# Interface mutations in a minibinder against *Pseudoalteromonas* ribosome recycling factor

The starting design was a 67-residue minibinder that rested its second and third helices against ribosome recycling factor from *Pseudoalteromonas*. All structures and binding outcomes described here were computed, not measured.

Target sequence: MFDIQLNSFVRRVNHASELKSIIKATGAQLNRKGRSRNWRLQGNWSQCELIIQSIQQQDEPSWHWVLEVLNKLKPKPSIADLVDEINANPNITLQQLMIKTDCSLIEARKAFDLVAWE

Starting design: SELRRETEELRRMVERGEGPIQASFRMSFPLLNMVRQSEELSEAEKRELSRMLFEIQRRILRIVNNQ

Here is the predicted structure of the unmutated complex.
């Protein structure tokens, strides 16, 4: 879980309503702190990764500082943790693993590949 | 192809309002990456499926913007 402040969010980003819609679509919470220019962004690590990926897909330079803030925050579950989850839940799908463990697609695919090689 | 089937299923889920919209948005990104990196799909098929996935994402964004 993460909980951060985005200082002067609306002032610093172009097309703020589009970025807010993206954050909302991930399920993360974005709230204005009172009447200030600062916003609070809260969520899990899967949501953090989706925000990062969404910003990377867009050609909007004013969003890149949010990307940098998020990249500094994210710890990730180890590959070993993911393999343990797959072995504990043998019918788990790739989508279900990502939802349950809050990991990226790359990490989930790698874990499934490792289990298959065993 | 497996990627076409997964993409069409995701589109149907979003169109029908099935399941959590956030989960559908989440799944659209890895599908797009797998389409782009596929060694099995033709370039025309990659363009078609990528376009479908971008439209799914835009539809999801419209849905959440109206909430």
């Amino acid at each position: 879980m993460f909980d951060i402040q985005l200082n002067s969010f609306v002032r610093r980003v172009n097309h703020a309503s589009e970025l807010k819609s993206i954050i909302k679509a991930t399920g993360a919470q974005l709230n204005r702190k009172g009447r200030s220019r600062n916003w609070r962004l809260q969520g899990n690590w899967s949501q953090c990764e989706l925000i990062i990926q969404s910003i990377q897909q867009q050609d909007e330079p004013s969003w890149h500082w949010v990307l940098e803030v998020l990249n500094k925050l994210k710890p990730k579950p180890s590959i070993a943790d993911l393999v343990d989850e797959i072995n504990a839940n043998p019918n788990i799908t790739l989508q279900q693993l990502m939802i349950k463990t809050d990991c990226s697609l790359i990490e989930a695919r790698k874990a499934f590949d490792l289990v298959a090689w065993e | 192809s497996e990627l076409r089937r997964e993409t069409e299923e995701l589109r149907r889920m979003v169109e029908r309002g099935e399941g959590p919209i956030q989960a559908s948005f989440r799944m659209s990104f890895p599908l797009l990456n797998m389409v782009r990196q596929s060694e099995e799909l033709s370039e025309a098929e990659k363009r078609e499926l990528s376009r479908m996935l971008f439209e799914i994402q835009r539809r999801i964004l419209r849905i959440v913007n109206n909430q």

On binder helix 2, Gln22 and Phe25 together covered target Ala25, Thr26 and Gly27, while Phe29 lay against target Leu50, Gln53, Ser54 and Gln57. Binder Arg26 reached target Ser46, Leu50 and Ile99, and binder Met27 met target Gln95. On helix 3, Leu61, Val64 and Asn65 lined the target helix between Ser21 and Ala25, and binder Gln57 hydrogen-bonded to the target's own Gln57. Each variant was made from, and compared with, the best design so far, termed the incumbent.

## 1. Methionine in place of Gln57

With methionine in place of binder Gln57, the design was far less likely to bind, by the model. Methionine is similar in length but lacks the amide that bonded to target Gln57, which may explain why the binder could no longer be placed reliably.

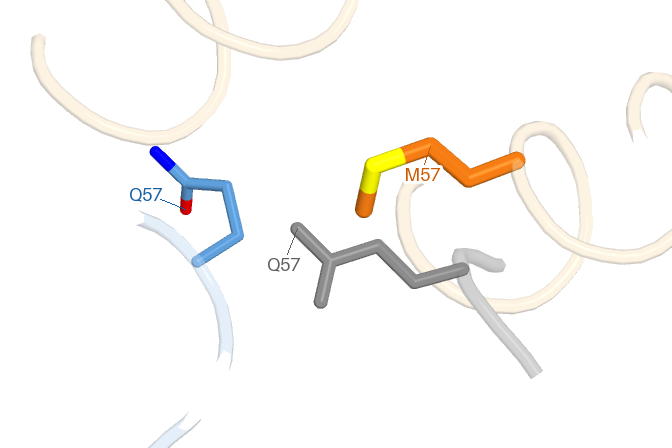
Methionine (orange) in place of binder Gln57 (gray), with target Gln57 (blue). Each close-up shows one of several predicted models, with close polar atoms joined by dashes; a bond that most other predictions lack is treated as absent in the text.

## 2. Leucine in place of Gln57

Leucine in place of binder Gln57 also made predicted binding far less likely. No dependable complex emerged, again suggesting that a nonpolar side chain could not substitute for the hydrogen bond to target Gln57.

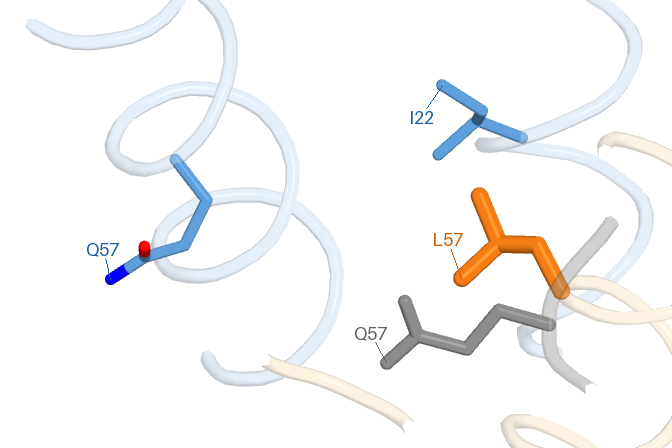
Leucine in place of binder Gln57, with target Ile22 and Gln57.

## 3. Lysine in place of Ala23, asparagine in place of Phe25

The model judged a variant with lysine in place of Ala23 and asparagine in place of Phe25 less likely to bind. Its position on the target was uncertain. Binder Ala23 had made no consistent contact, whereas Phe25 had covered target Ala25 and Thr26. Losing the ring was a plausible cause, although neither mutation was tested alone.

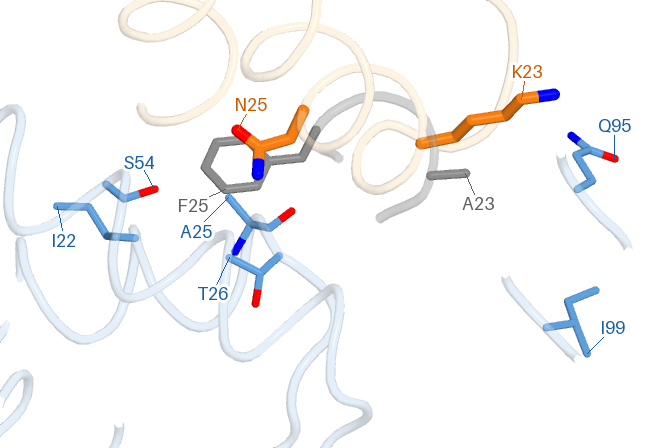
Lysine and asparagine in place of binder Ala23 and Phe25, with target residues including Ala25 and Thr26.

## 4. Asparagine in place of Phe29

Asparagine in place of Phe29 left the design far less likely to bind in the model. The ring had spanned target Leu50, Gln53, Ser54 and Gln57. A small polar amide probably could not bury that surface, and no clear binding mode remained.

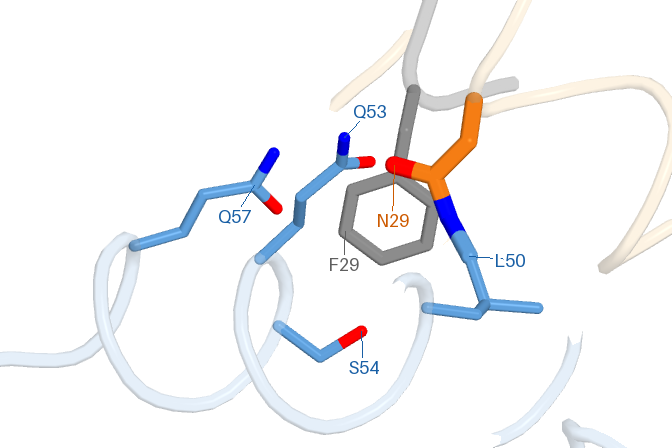
Asparagine in place of binder Phe29, with target Leu50, Gln53, Ser54 and Gln57.

## 5. Phenylalanine in place of Arg26

Predicted binding became far less likely with phenylalanine in place of Arg26. Arginine had hydrogen-bonded to target Ser46 and lain along Leu50 and Ile99. The new complex was poorly defined, perhaps because a rigid ring could not fit where a flexible chain had.

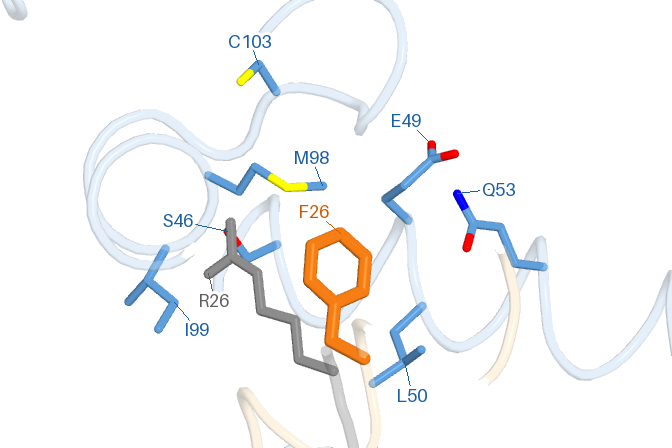
Phenylalanine in place of binder Arg26, with target residues including Ser46, Leu50 and Ile99.

## 6. Alanine in place of Arg26

Alanine in place of Arg26 made the design more likely to bind, by the model, and this variant became the incumbent. Alanine kept the contact with target Leu50 but gave up Ser46 and Ile99. A compact methyl group apparently suited the site better than a long charged chain, even at the cost of a hydrogen bond.

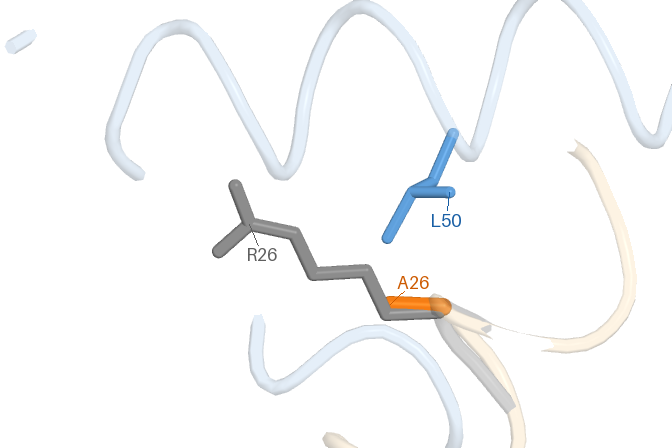
Alanine in place of binder Arg26 beside target Leu50, with the old binder superimposed on the new pose.

## 7. Leucine in place of Gln57, glutamine in place of Leu61

Combining leucine in place of binder Gln57 with glutamine in place of Leu61 made modelled binding far less likely. The former residue had bonded to target Gln57, and the latter had rested on target Ser21 and Ile22. The variant had no reliable placement, but leucine at 57 had been damaging alone, so the effect at 61 remained unknown.

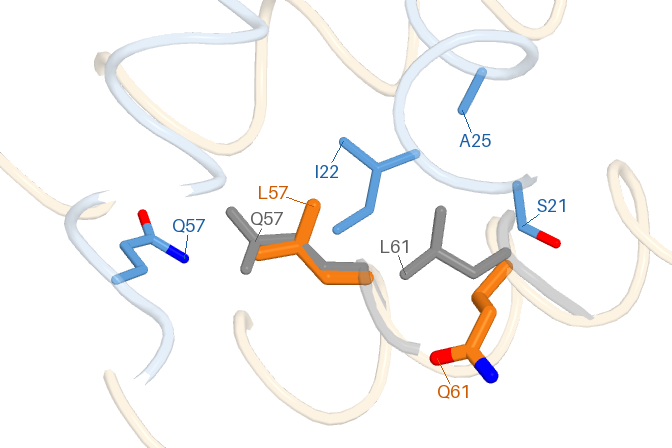
Leucine and glutamine in place of binder Gln57 and Leu61, overlaid on the earlier pose with target Ser21, Ile22, Ala25 and Gln57.

## 8. Tryptophan in place of Val64

With tryptophan in place of Val64, the design was far less likely to bind, by the model. Valine had fitted against target Lys24 and Ala25, with a backbone hydrogen bond to Lys24. The large indole probably obstructed this close approach, leaving the docking uncertain.

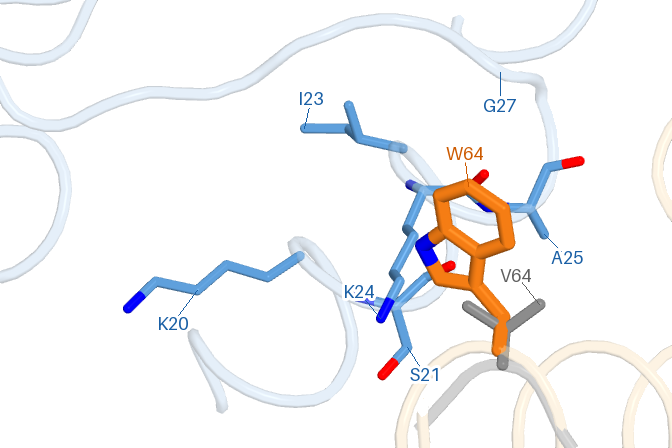
Tryptophan in place of binder Val64, overlaid on the earlier pose with target residues including Lys24 and Ala25.

## 9. Leucine in place of Ala26

The model rated binding far less likely with leucine in place of Ala26. Alanine's contact with target Leu50 gave way to an unresolved interface. As with phenylalanine, the likely difficulty was bulk that could not bend aside.

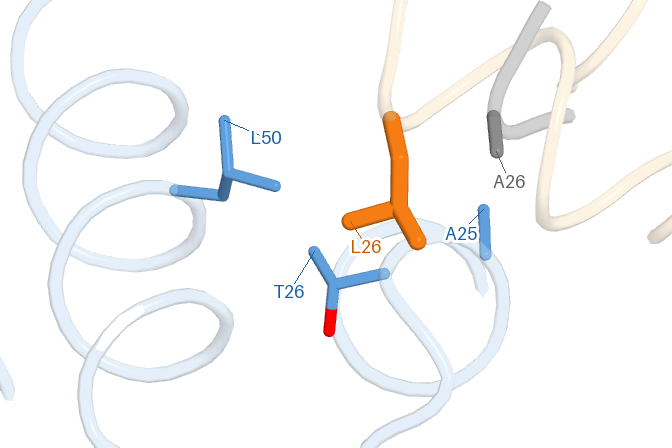
Leucine in place of binder Ala26, with target Ala25, Thr26 and Leu50.

## 10. Methionine in place of Gln37

Methionine in place of Gln37 left the predicted likelihood of binding about the same, and was not retained. This helix 2 glutamine had no regular partner, and methionine only grazed target Gln95, consistent with a peripheral position.

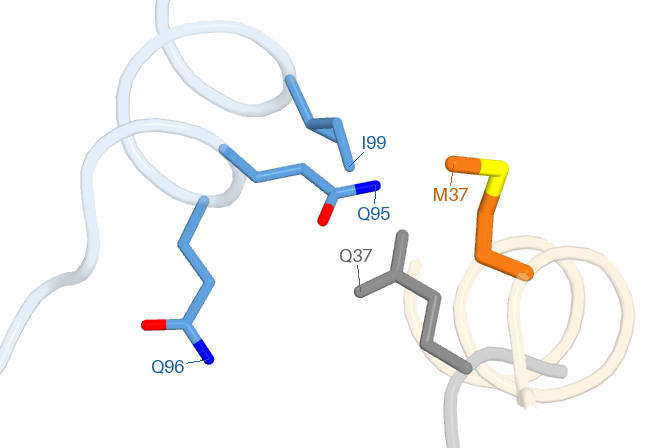
Methionine in place of binder Gln37, with target Gln95, Gln96 and Ile99.

## 11. Serine in place of Gln57

A variant with serine in place of binder Gln57 was far less likely to bind, by the model. No convincing arrangement was found. Serine can form hydrogen bonds but was probably too short to reach target Gln57, suggesting that length mattered alongside polarity.

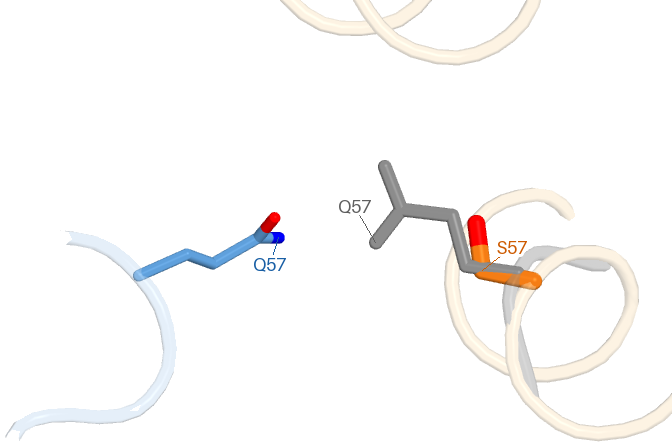
Serine in place of binder Gln57, with target Gln57.

## 12. Glycine in place of Phe29

Glycine in place of Phe29 made predicted binding far less likely. It removed the side chain covering target Leu50, Gln53, Ser54 and Gln57, and the binder's placement became doubtful. Glycine's flexibility may also have destabilized helix 2.

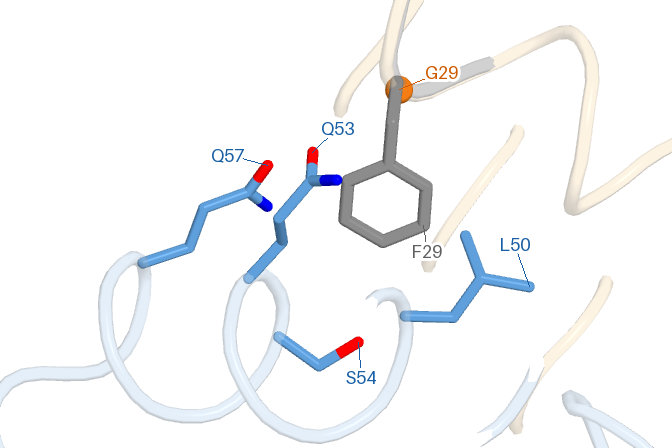
Glycine in place of binder Phe29, overlaid on the earlier pose with target Leu50, Gln53, Ser54 and Gln57.

## 13. Tyrosine in place of Asn65

With tyrosine in place of Asn65, modelled binding was about as likely as before, and the incumbent stood. A hydrogen bond to target Ser21 was exchanged for packing against Ser17, and binder Val64 lost its backbone bond to target Lys24. Either the new contact compensated or those bonds contributed little.

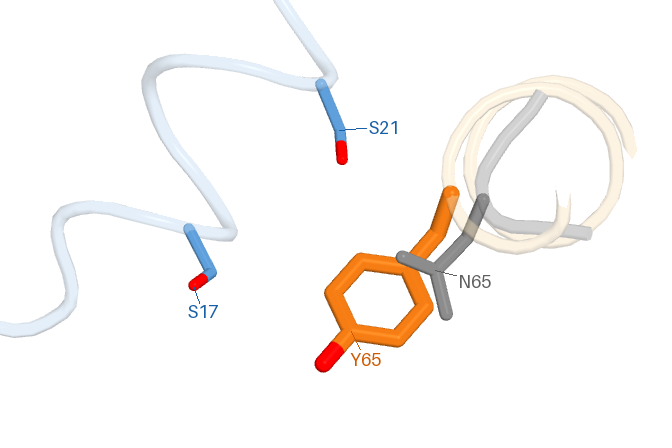
Tyrosine in place of binder Asn65 near target Ser17 and Ser21, with the old binder superimposed on the new pose.

## 14. Asparagine in place of Pro30, alanine in place of Asn65

Asparagine in place of Pro30 and alanine in place of Asn65 together made the design more likely to bind, by the model, and both were carried forward. The contacts did not explain the gain. Position 30 had no lasting contact before or after, Ala65 merely brushed target Ser21, and binder Val64 lost its backbone bond to target Lys24. Removing a proline may have steadied helix 2, but neither mutation could be credited individually.

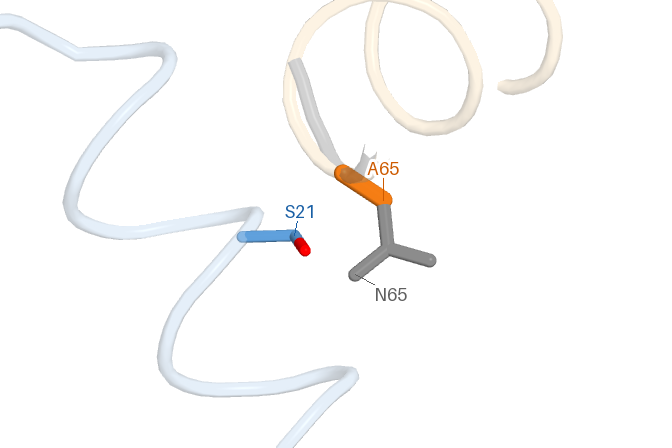
Alanine in place of binder Asn65 near target Ser21, with the old binder superimposed on the new pose.

## 15. Isoleucine in place of Phe54

The model found binding about equally likely with isoleucine in place of Phe54, so the incumbent remained. This helix 3 ring had leaned on target Gln57, which isoleucine scarcely reached. That packing appeared to matter little.

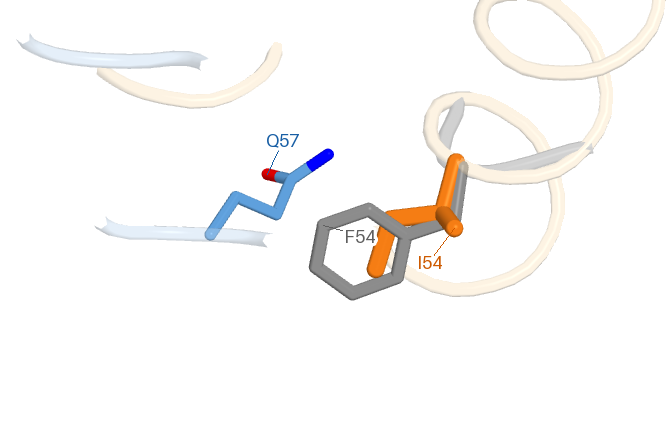
Isoleucine in place of binder Phe54 near target Gln57, with the old binder superimposed on the new pose.

## 16. Isoleucine in place of Gln22, leucine in place of Ala26

Isoleucine in place of Gln22, paired with leucine in place of Ala26, made predicted binding far less likely. Gln22 had met target Thr26 and Gly27, and Ala26 had met target Leu50, but the variant gave no trustworthy complex. Leucine at 26 had caused a large decline alone, so isoleucine could not be judged.

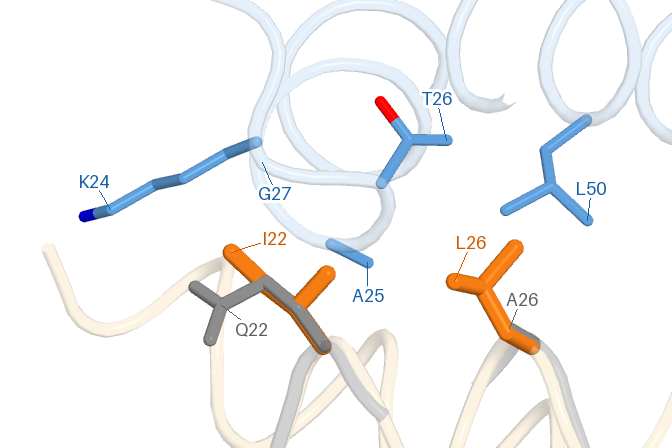
Isoleucine and leucine in place of binder Gln22 and Ala26, overlaid on the earlier pose with target residues including Thr26, Gly27 and Leu50.

## 17. Leucine in place of Phe54

Leucine in place of Phe54 left the modelled likelihood of binding essentially unchanged, and was not adopted. Like isoleucine, it made only glancing contact with target Gln57, further evidence that the ring was dispensable.

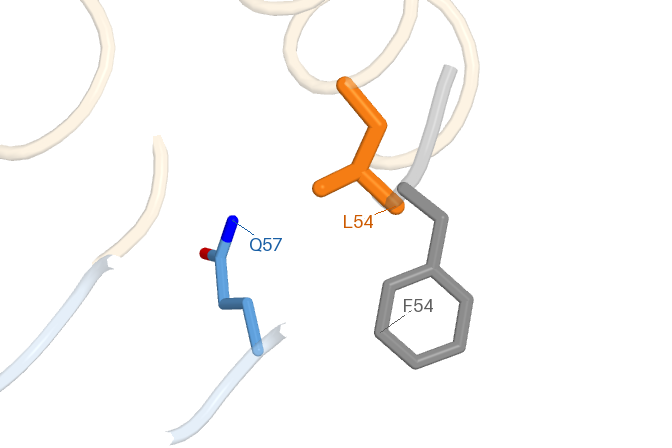
Leucine in place of binder Phe54, with target Gln57.

## 18. Isoleucine in place of Phe29

A variant with isoleucine in place of Phe29 was more likely to bind, by the model, and became the incumbent. Isoleucine preserved the packing against target Leu50, Gln53, Ser54 and Gln57 and added a backbone hydrogen bond to that Gln57. Binder Phe25 now reached target Ile22, while binder Leu32 touched target Gln57 and binder Asn33 hydrogen-bonded to it. The smaller hydrophobic side chain may have let helix 2 settle closer.

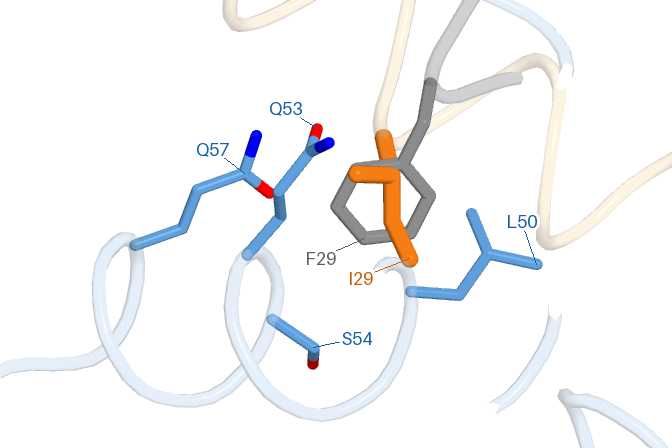
Isoleucine in place of binder Phe29, with target Leu50, Gln53, Ser54 and Gln57.

## 19. Histidine in place of Gln22, serine in place of Leu61

With histidine in place of Gln22 and serine in place of Leu61, predicted binding was about as likely as before, and neither was kept. Where glutamine had only skimmed the surface, histidine lay against target Ala25, Thr26 and Gly27 and hydrogen-bonded to the backbones of Ala25 and Gly27. Serine kept contact with target Ser21 but lost Ile22, and binder Gln57 lost a hydrogen bond to target Gln58. Gains and losses may have cancelled.

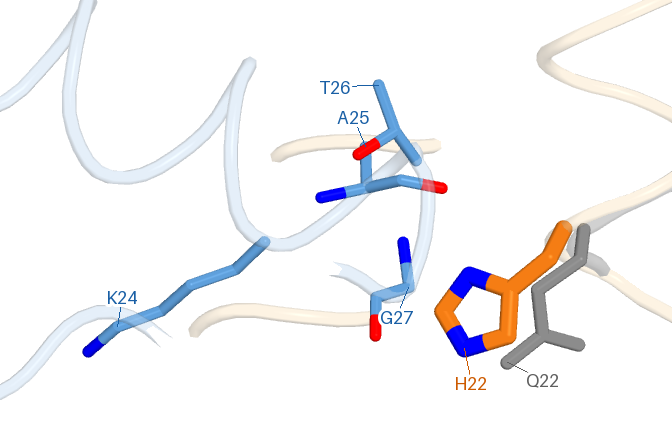
Histidine in place of binder Gln22 near target Lys24 to Gly27, with the old binder superimposed on the new pose.

## The final design and the target's preferences

Variant 18 was best overall and was far more likely to bind than the start, by the model. It carried alanine in place of Arg26, isoleucine in place of Phe29, asparagine in place of Pro30 and alanine in place of Asn65, and its interface was confidently predicted.

Final design: SELRRETEELRRMVERGEGPIQASFAMSINLLNMVRQSEELSEAEKRELSRMLFEIQRRILRIVANQ

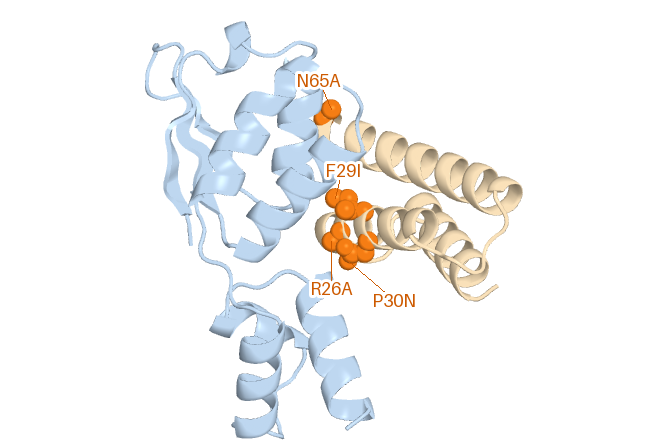
The final complex, with the target pale blue, the binder pale orange and side chains that differ from the start as orange spheres.

On helix 2, the predictions favored a small residue at 26 against target Leu50 and a compact hydrophobic one at 29, where isoleucine surpassed phenylalanine. Binder Phe25 covered target Ile22, Ala25 and Thr26, while binder Leu32 and Asn33 added packing and hydrogen bonding around target Gln57. Asn30 and Ala65 were favored as a pair.

On helix 3, the predictions favored glutamine at 57, whose long polar side chain bonded to target Gln57 and Gln58, and a modest valine at 64 against target Lys24 and Ala25. Binder Leu61 covered target Ser21 and Ile22, although serine was tolerated there alongside histidine at 22.

The predictions disfavored leucine or phenylalanine at binder position 26, asparagine or glycine at 29, nonpolar or short side chains at 57, and tryptophan at 64. Overall, they favored closely fitted hydrophobic side chains beside amides able to reach the target's glutamines.